The target is a DUF6299 domain-containing protein from Streptomyces: MLCAAPGPAAAAPGESITVDPTGKVAEDGTVTLSGTYRCTRAAGPVFITSSISQSRLDTRRSIGSSQALCDGAEHRWENTGKAPSNSVKPGKANVEATLMELRLTKGLPLPFFHAAQRQDVALSKG

The starting antibody Fv, with VH and VL each numbered sequentially: VH: QVQLVQSGAEVKKPGASVKVSCKAFGYTKTDRPMHWVRQAPGQGLEWVGWISLGDGITRYAQKFQGRVTMTRDTSISTAYMELSRLRSDDTAVYYCARTSEKNPAIIDSWGQGTMVTVSS VL: DIQMTQSPSSVSASVGDRVTIACQASQYIWNLVNWYQQRPGKAPQLLIYKASNLQSGVPSRFSGSGSGTDFTLTINSLQPEDFATYYCQQDTNQVYTFGGGTKLEIK

Structure prediction before any mutation:
């Protein structure tokens, strides 16, 4: 077992990611999450990945990913993903968002984290 | 709707500098990069670099490092590209281009181009 | 910088033909390739982004495929307005690179 237990990934100076305090869940299970980010210079592609949990039993679910632009400016991100029906409901949810760069090492894509945030959000019907 | 309008054609001698402008219309976001791409007569597209319109951070193609300077003036929604120590092989149409609202890494909007001619 | 090698450099074809243009990256770039059309005397226009996504307003006879290092643009049933130059382009590492172009000419 590797202990890569993530404390909050240390953001490099001038890098950050935030999660908006509200998000949406549609009747068909489509979840929409959003926020802001900032990053500088990257050697490979950078993605905003997001996940959601509504239970103490930690059924954390991936909600899409978006390509980030690491130009040093602040940008908005928005991720949309479908969850199985009834698995995500309106109400409080814990969201984790990361700025994750993928670098090829010996032909394998390995993650390098630029920033991360966990945030409680309110999911509304939408 | 959205539009990029560039400054007019330029004729320069070798060793001079040229500064091309690109004004953005209809865009509400100030955080999108402005790209510059050139095309010599009869040749392909060549990326020069980008500038972040929000904070002025730049990235240049290696070939142009040291000769190109990109700047912007956010009060008039205008980006600039200056190329120095011009040579005859810098003769090209220079385009500005902008990325989409949804996909900030993907160029989907182009200016009309500015012809820069370098001749003795 | 990532090299993008495009082939063929030119192709002659007739209206109604199917044409395939290839693009190869010098390293793995996932699906991060875009395709542009440039008609004579005009600025380029985006056709395909992220290897296979059709830009809004682009006819469905255009399609893209591939991942990793090998990518393809296909034009089904060529129309007169498709005679242009086509470029692939990658945006993987914040440093952009175009292929050399493929000129599509009327036979």

All structures and changes in binding described here come from calculation, and none has been measured.

The first candidate, VH P104->S / VL D91->Y, is predicted to bind far worse than the starting design. Beforehand, the proline in CDR-H3 rests against target L69, and the aspartate in CDR-L3 just grazes target Q67. The mutant cannot be placed reliably on the target, so there are no new contacts to compare. Serine may loosen a loop that proline holds in shape, or tyrosine may be too large for its site, but the pair does not separate these possibilities. The starting design remains the running best.

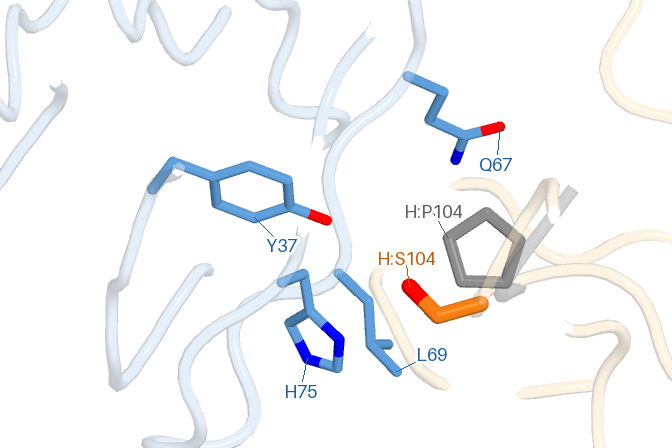
VH P104->S near target Y37, Q67, L69 and H75, with the old side chain in gray, the new one in orange and target residues in blue. Only one of the repeated predictions is pictured each time, with dashes for its possible hydrogen bonds; the text follows the consensus of the predictions, so the two can differ.

VH D31->A / VH D55->N comes out ahead in the prediction. In CDR-H1, D31 lies against target H75 and hydrogen bonds to it, whereas alanine only brushes target D71, A73, E74 and H75. In CDR-H2, position 55 gives up its contact with target A73, and its hydrogen bond moves from the backbone of that residue to the backbone of target G72. Elsewhere, target Q67 gains packing from VL L32 and a hydrogen bond from VL D91. Both mutations remove a negative charge near a stretch of target carrying D71 and E74, so reduced repulsion is a plausible reason, though neither can be credited alone. Both are carried forward.

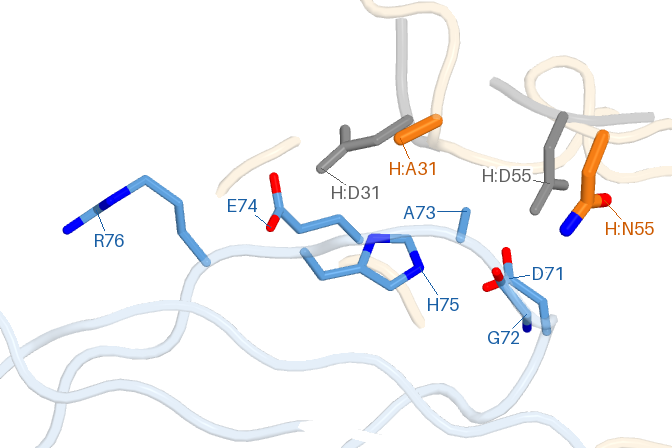
VH D31->A / VH D55->N beside the target stretch from D71 to R76.

Adding VH P33->R / VL W30->L is predicted to weaken binding greatly. In the running best, VH P33 in CDR-H1 sits against target L69, while VL W30 in CDR-L1 covers target P45, L102 and L104. No dependable model of the mutant complex emerges. The old contacts suggest two possible costs: arginine brings a long, charged side chain to a nonpolar contact, and leucine offers much less surface than tryptophan for spanning a hydrophobic patch. Neither mutation is kept.

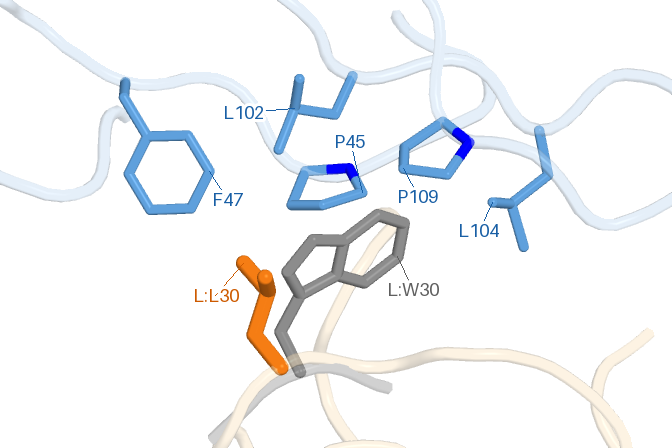
VL W30->L with target P45, F47, L102, L104 and P109.

With VH I57->Q, predicted binding is essentially unchanged. This CDR-H2 isoleucine only skims target D71 and G72 in the running best, and glutamine does the same while just reaching target T40. A position so lightly engaged probably has little preference between a nonpolar and a neutral polar side chain. The running best keeps isoleucine.

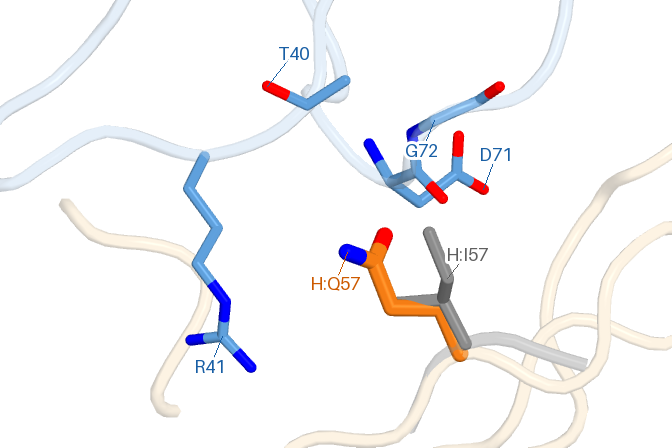
VH I57->Q near target T40, R41, D71 and G72.

VH A105->V / VL Q94->M is favored by the calculation. Alanine in CDR-H3 packs against target Q67, and the larger valine reaches target L69 as well. In CDR-L3, glutamine contacts target C70 and hydrogen bonds to its backbone, while methionine settles against target L69. VH R32 also comes to rest on that leucine, although the contacts of VL L32 and VL D91 with target Q67 are lost. Covering the leucine with more nonpolar surface seems to outweigh the lost hydrogen bonds, but each mutation's share is unknown. The pair joins the running best.

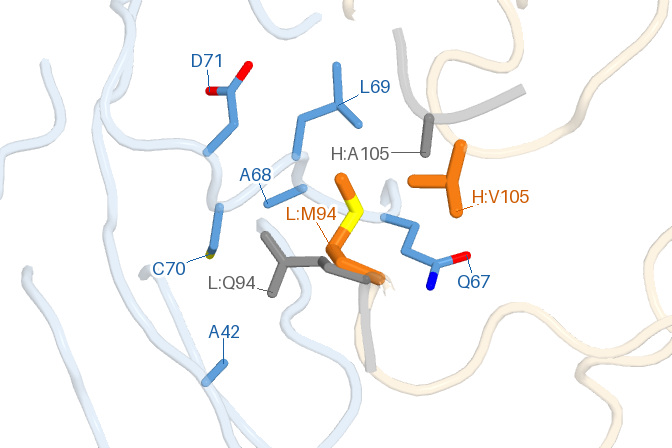
VL Q94->M / VH A105->V with target A42 and the target stretch from Q67 to D71.

Next is VH N55->W / VL T92->N, which comes out far behind in the prediction. In the running best, VH N55 now hydrogen bonds to the backbone of target D71. Tryptophan bonds to the backbone of target G72 instead and spreads over target R38, G72 and A73. In CDR-L3, threonine fits against target P45, whereas asparagine makes only glancing contact with target A43, G44 and P45. There is also new packing of VH I57 against target G72 and VL N93 against target A43. The looser fit at target P45 may matter, but with so much added contact the structure does not readily explain a loss this large. The pair is dropped.

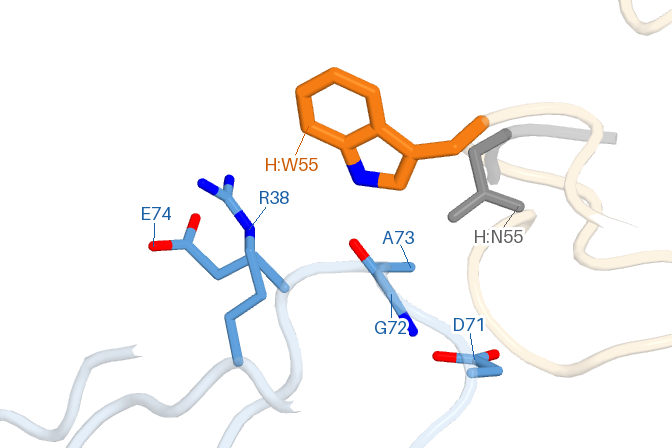
VH N55->W beside target R38, D71, G72, A73 and E74.

VH S52->L / VH N55->D is strongly disfavored by the calculation. Both CDR-H2 residues engage target D71 in the running best: the serine sits against it and hydrogen bonds to it, and the asparagine bonds to its backbone. How the mutant would sit on the target is left uncertain. Leucine removes the hydroxyl and adds bulk, while aspartate puts a negative charge back beside an acidic residue, so either could contribute. The running best is unchanged.

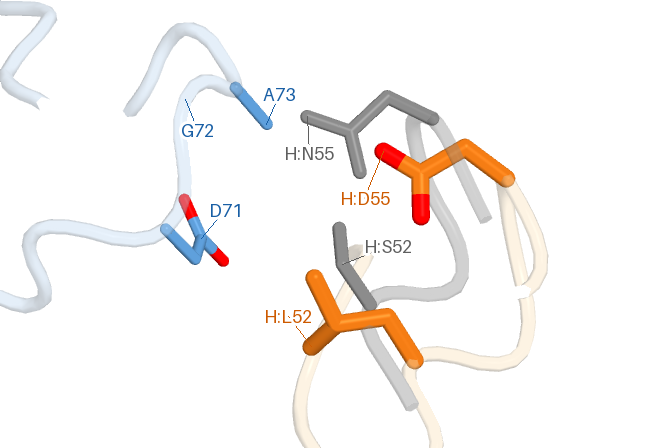
VH S52->L / VH N55->D next to target D71, G72 and A73.

On its own, VH S52->W is predicted to bind far worse. Again the calculation finds no convincing binding arrangement, but this time the loss belongs to position 52 alone. Serine's short hydroxyl side chain bonds to target D71 at close range, and an indole probably can neither fit that space nor reproduce the bond. Serine stays.

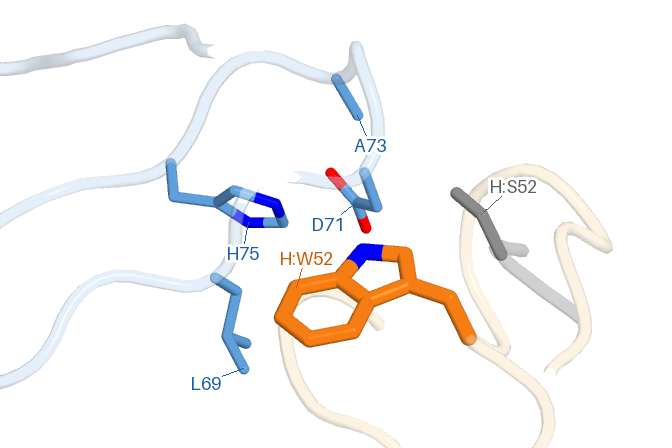
VH S52->W with target L69, D71, A73 and H75.

For VH P104->M / VH V105->A, the prediction is weaker binding. Methionine lies against target H75 in place of proline's contact with target L69. Alanine barely reaches that leucine, where valine packs against both it and target Q67. VH R32 also leaves target L69, and VH S52 no longer fits closely against target D71. The likely cost is uncovering the leucine, perhaps along with a change in the shape of CDR-H3. Neither mutation is carried forward.

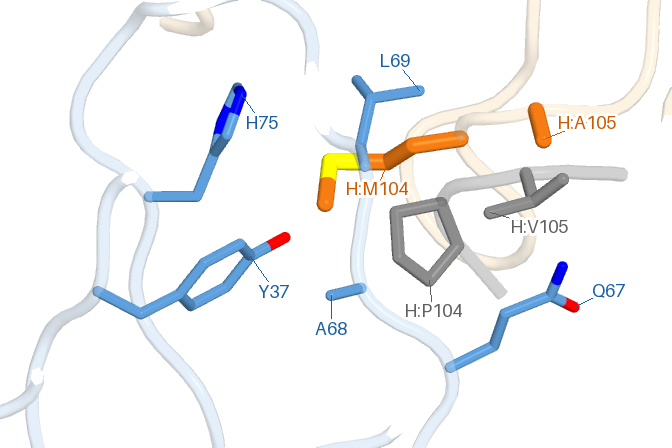
VH P104->M / VH V105->A with target Y37, Q67, A68, L69 and H75.

VH S52->K is predicted to weaken binding sharply. Lysine might look like a natural partner for target D71, but replacing the serine that bonds to it leaves no trustworthy model of the complex. Taken with the leucine and tryptophan candidates, this suggests that position 52 has room only for a small side chain, and that complementary charge cannot make up for excess length. The running best keeps its serine.

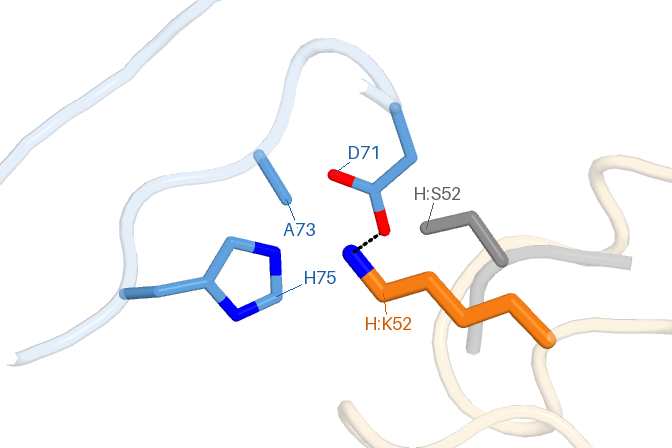
VH S52->K near target D71, A73 and H75.

The pair VH A31->Q / VH P104->F falls far behind in the prediction. Glutamine makes the same faint contacts as alanine, with target D71, A73, E74 and H75. Phenylalanine keeps proline's contact with target L69 and adds target H75. Meanwhile VL N93 gains packing against target A43, and VH R32 loses its packing against target L69. The contacts change more at position 104, which makes it the likelier cause, although this candidate does not isolate it. Both mutations are discarded.

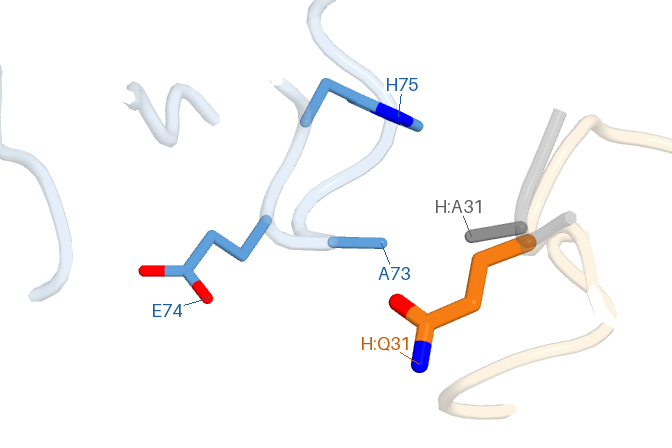
VH A31->Q beside target A73, E74 and H75.

VL Y28->P comes out about level with the running best in the calculation. Tyrosine in CDR-L1 leans on target L104, and proline does too. That contact apparently needs some nonpolar surface, with no special requirement for an aromatic ring or a hydroxyl. Tyrosine is retained.

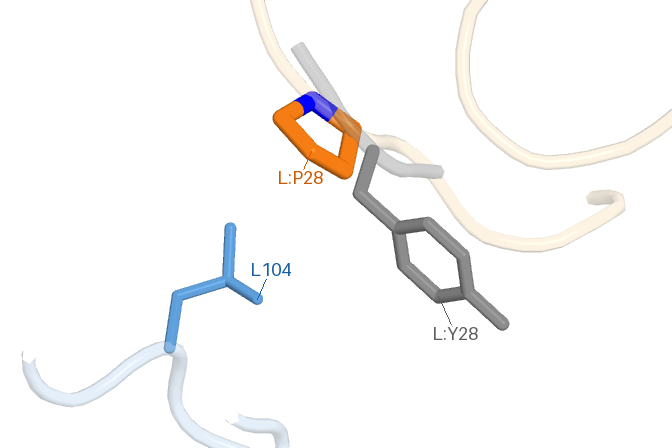
VL Y28->P next to target L104.

The single mutation VH P104->W is heavily disfavored by the calculation. Like phenylalanine, tryptophan keeps the contact with target L69 and adds target H75, and again VH R32 comes off the leucine. Every candidate that replaces this proline is predicted to bind worse, whether the new side chain is small or large, although only this one changes it alone. A reasonable inference is that proline's constrained backbone shapes CDR-H3 in a way extra contact cannot replace. Proline remains.

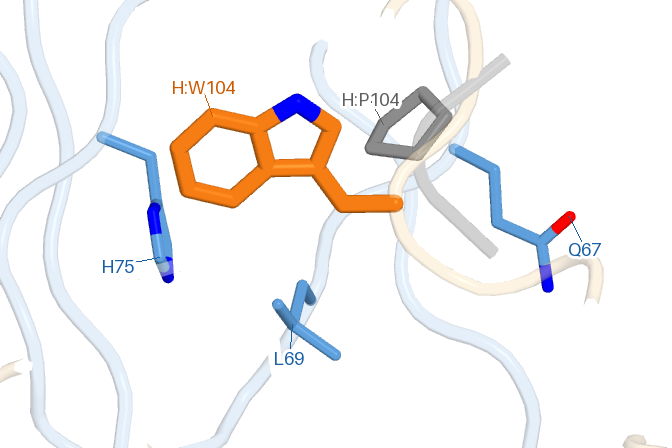
VH P104->W with target Q67, L69 and H75.

VH T99->N is predicted to strengthen binding. This CDR-H3 threonine has no consistent contact with the target, and asparagine only grazes target L69, so the effect is probably indirect. VH R32 gains a hydrogen bond to target H75, VL L32 packs against target Q67 again, and VL D91 forms a backbone hydrogen bond with the same glutamine. In exchange, VH R32 and VH P104 lose their packing against target L69, and VH S52 loses its packing against target D71. Asparagine may reseat the loops slightly, though the contacts do not show why the trade pays off. The mutation is kept.

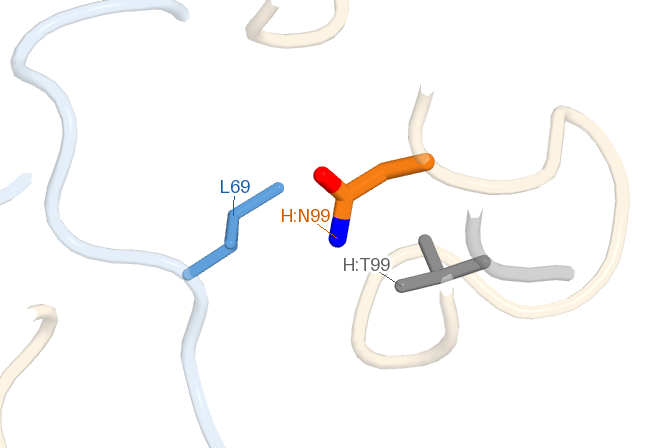
VH T99->N near target L69.

That candidate is the best overall. It carries VH D31->A / VH D55->N / VH T99->N / VH A105->V / VL Q94->M, has a confidently modelled interface, and is predicted to bind far better than the starting design.

Its sequence is: VH: QVQLVQSGAEVKKPGASVKVSCKAFGYTKTARPMHWVRQAPGQGLEWVGWISLGNGITRYAQKFQGRVTMTRDTSISTAYMELSRLRSDDTAVYYCARNSEKNPVIIDSWGQGTMVTVSS VL: DIQMTQSPSSVSASVGDRVTIACQASQYIWNLVNWYQQRPGKAPQLLIYKASNLQSGVPSRFSGSGSGTDFTLTINSLQPEDFATYYCQQDTNMVYTFGGGTKLEIK

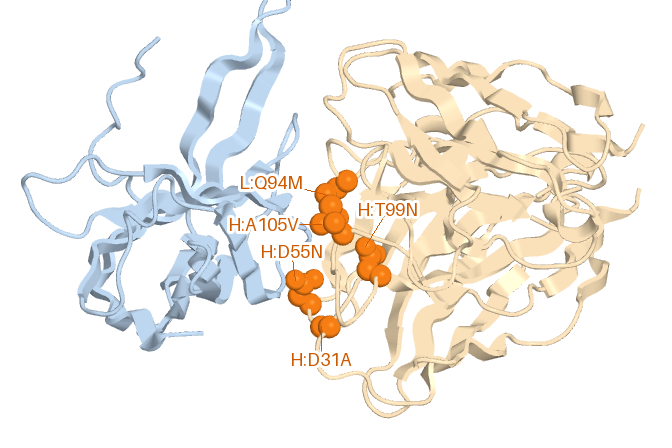
The whole final complex, with the target in pale blue, the binder in pale orange and the side chains that differ from the start as orange spheres.

Against this target, the predictions favor nonpolar cover around target L69, supplied in the final model by VH P33 and VL M94, with VH V105, VL L32 and VL D91 holding nearby target Q67. A second patch, target P45, L102 and L104, is covered by the broad ring of VL W30, helped by VL L32 and VL Y28. Along the target stretch from D71 to H75, the favored design drops two acidic side chains for a small VH A31 and a neutral VH N55 that bonds to the target backbone. There, VH W50 lies against target D71 and VH R32 hydrogen bonds to target H75.

The predictions also favor a small serine at VH 52, proline at VH 104 and asparagine at VH 99, the latter two probably for loop shape. VH 57 tolerates glutamine and VL 28 tolerates proline. The clearest things to avoid are long or bulky side chains at VH 52 and a large aromatic at VH 104. Arginine at VH 33, tryptophan at VH 55, leucine at VL 30, tyrosine at VL 91 and asparagine at VL 92 also call for caution, though each is disfavored only as part of a pair.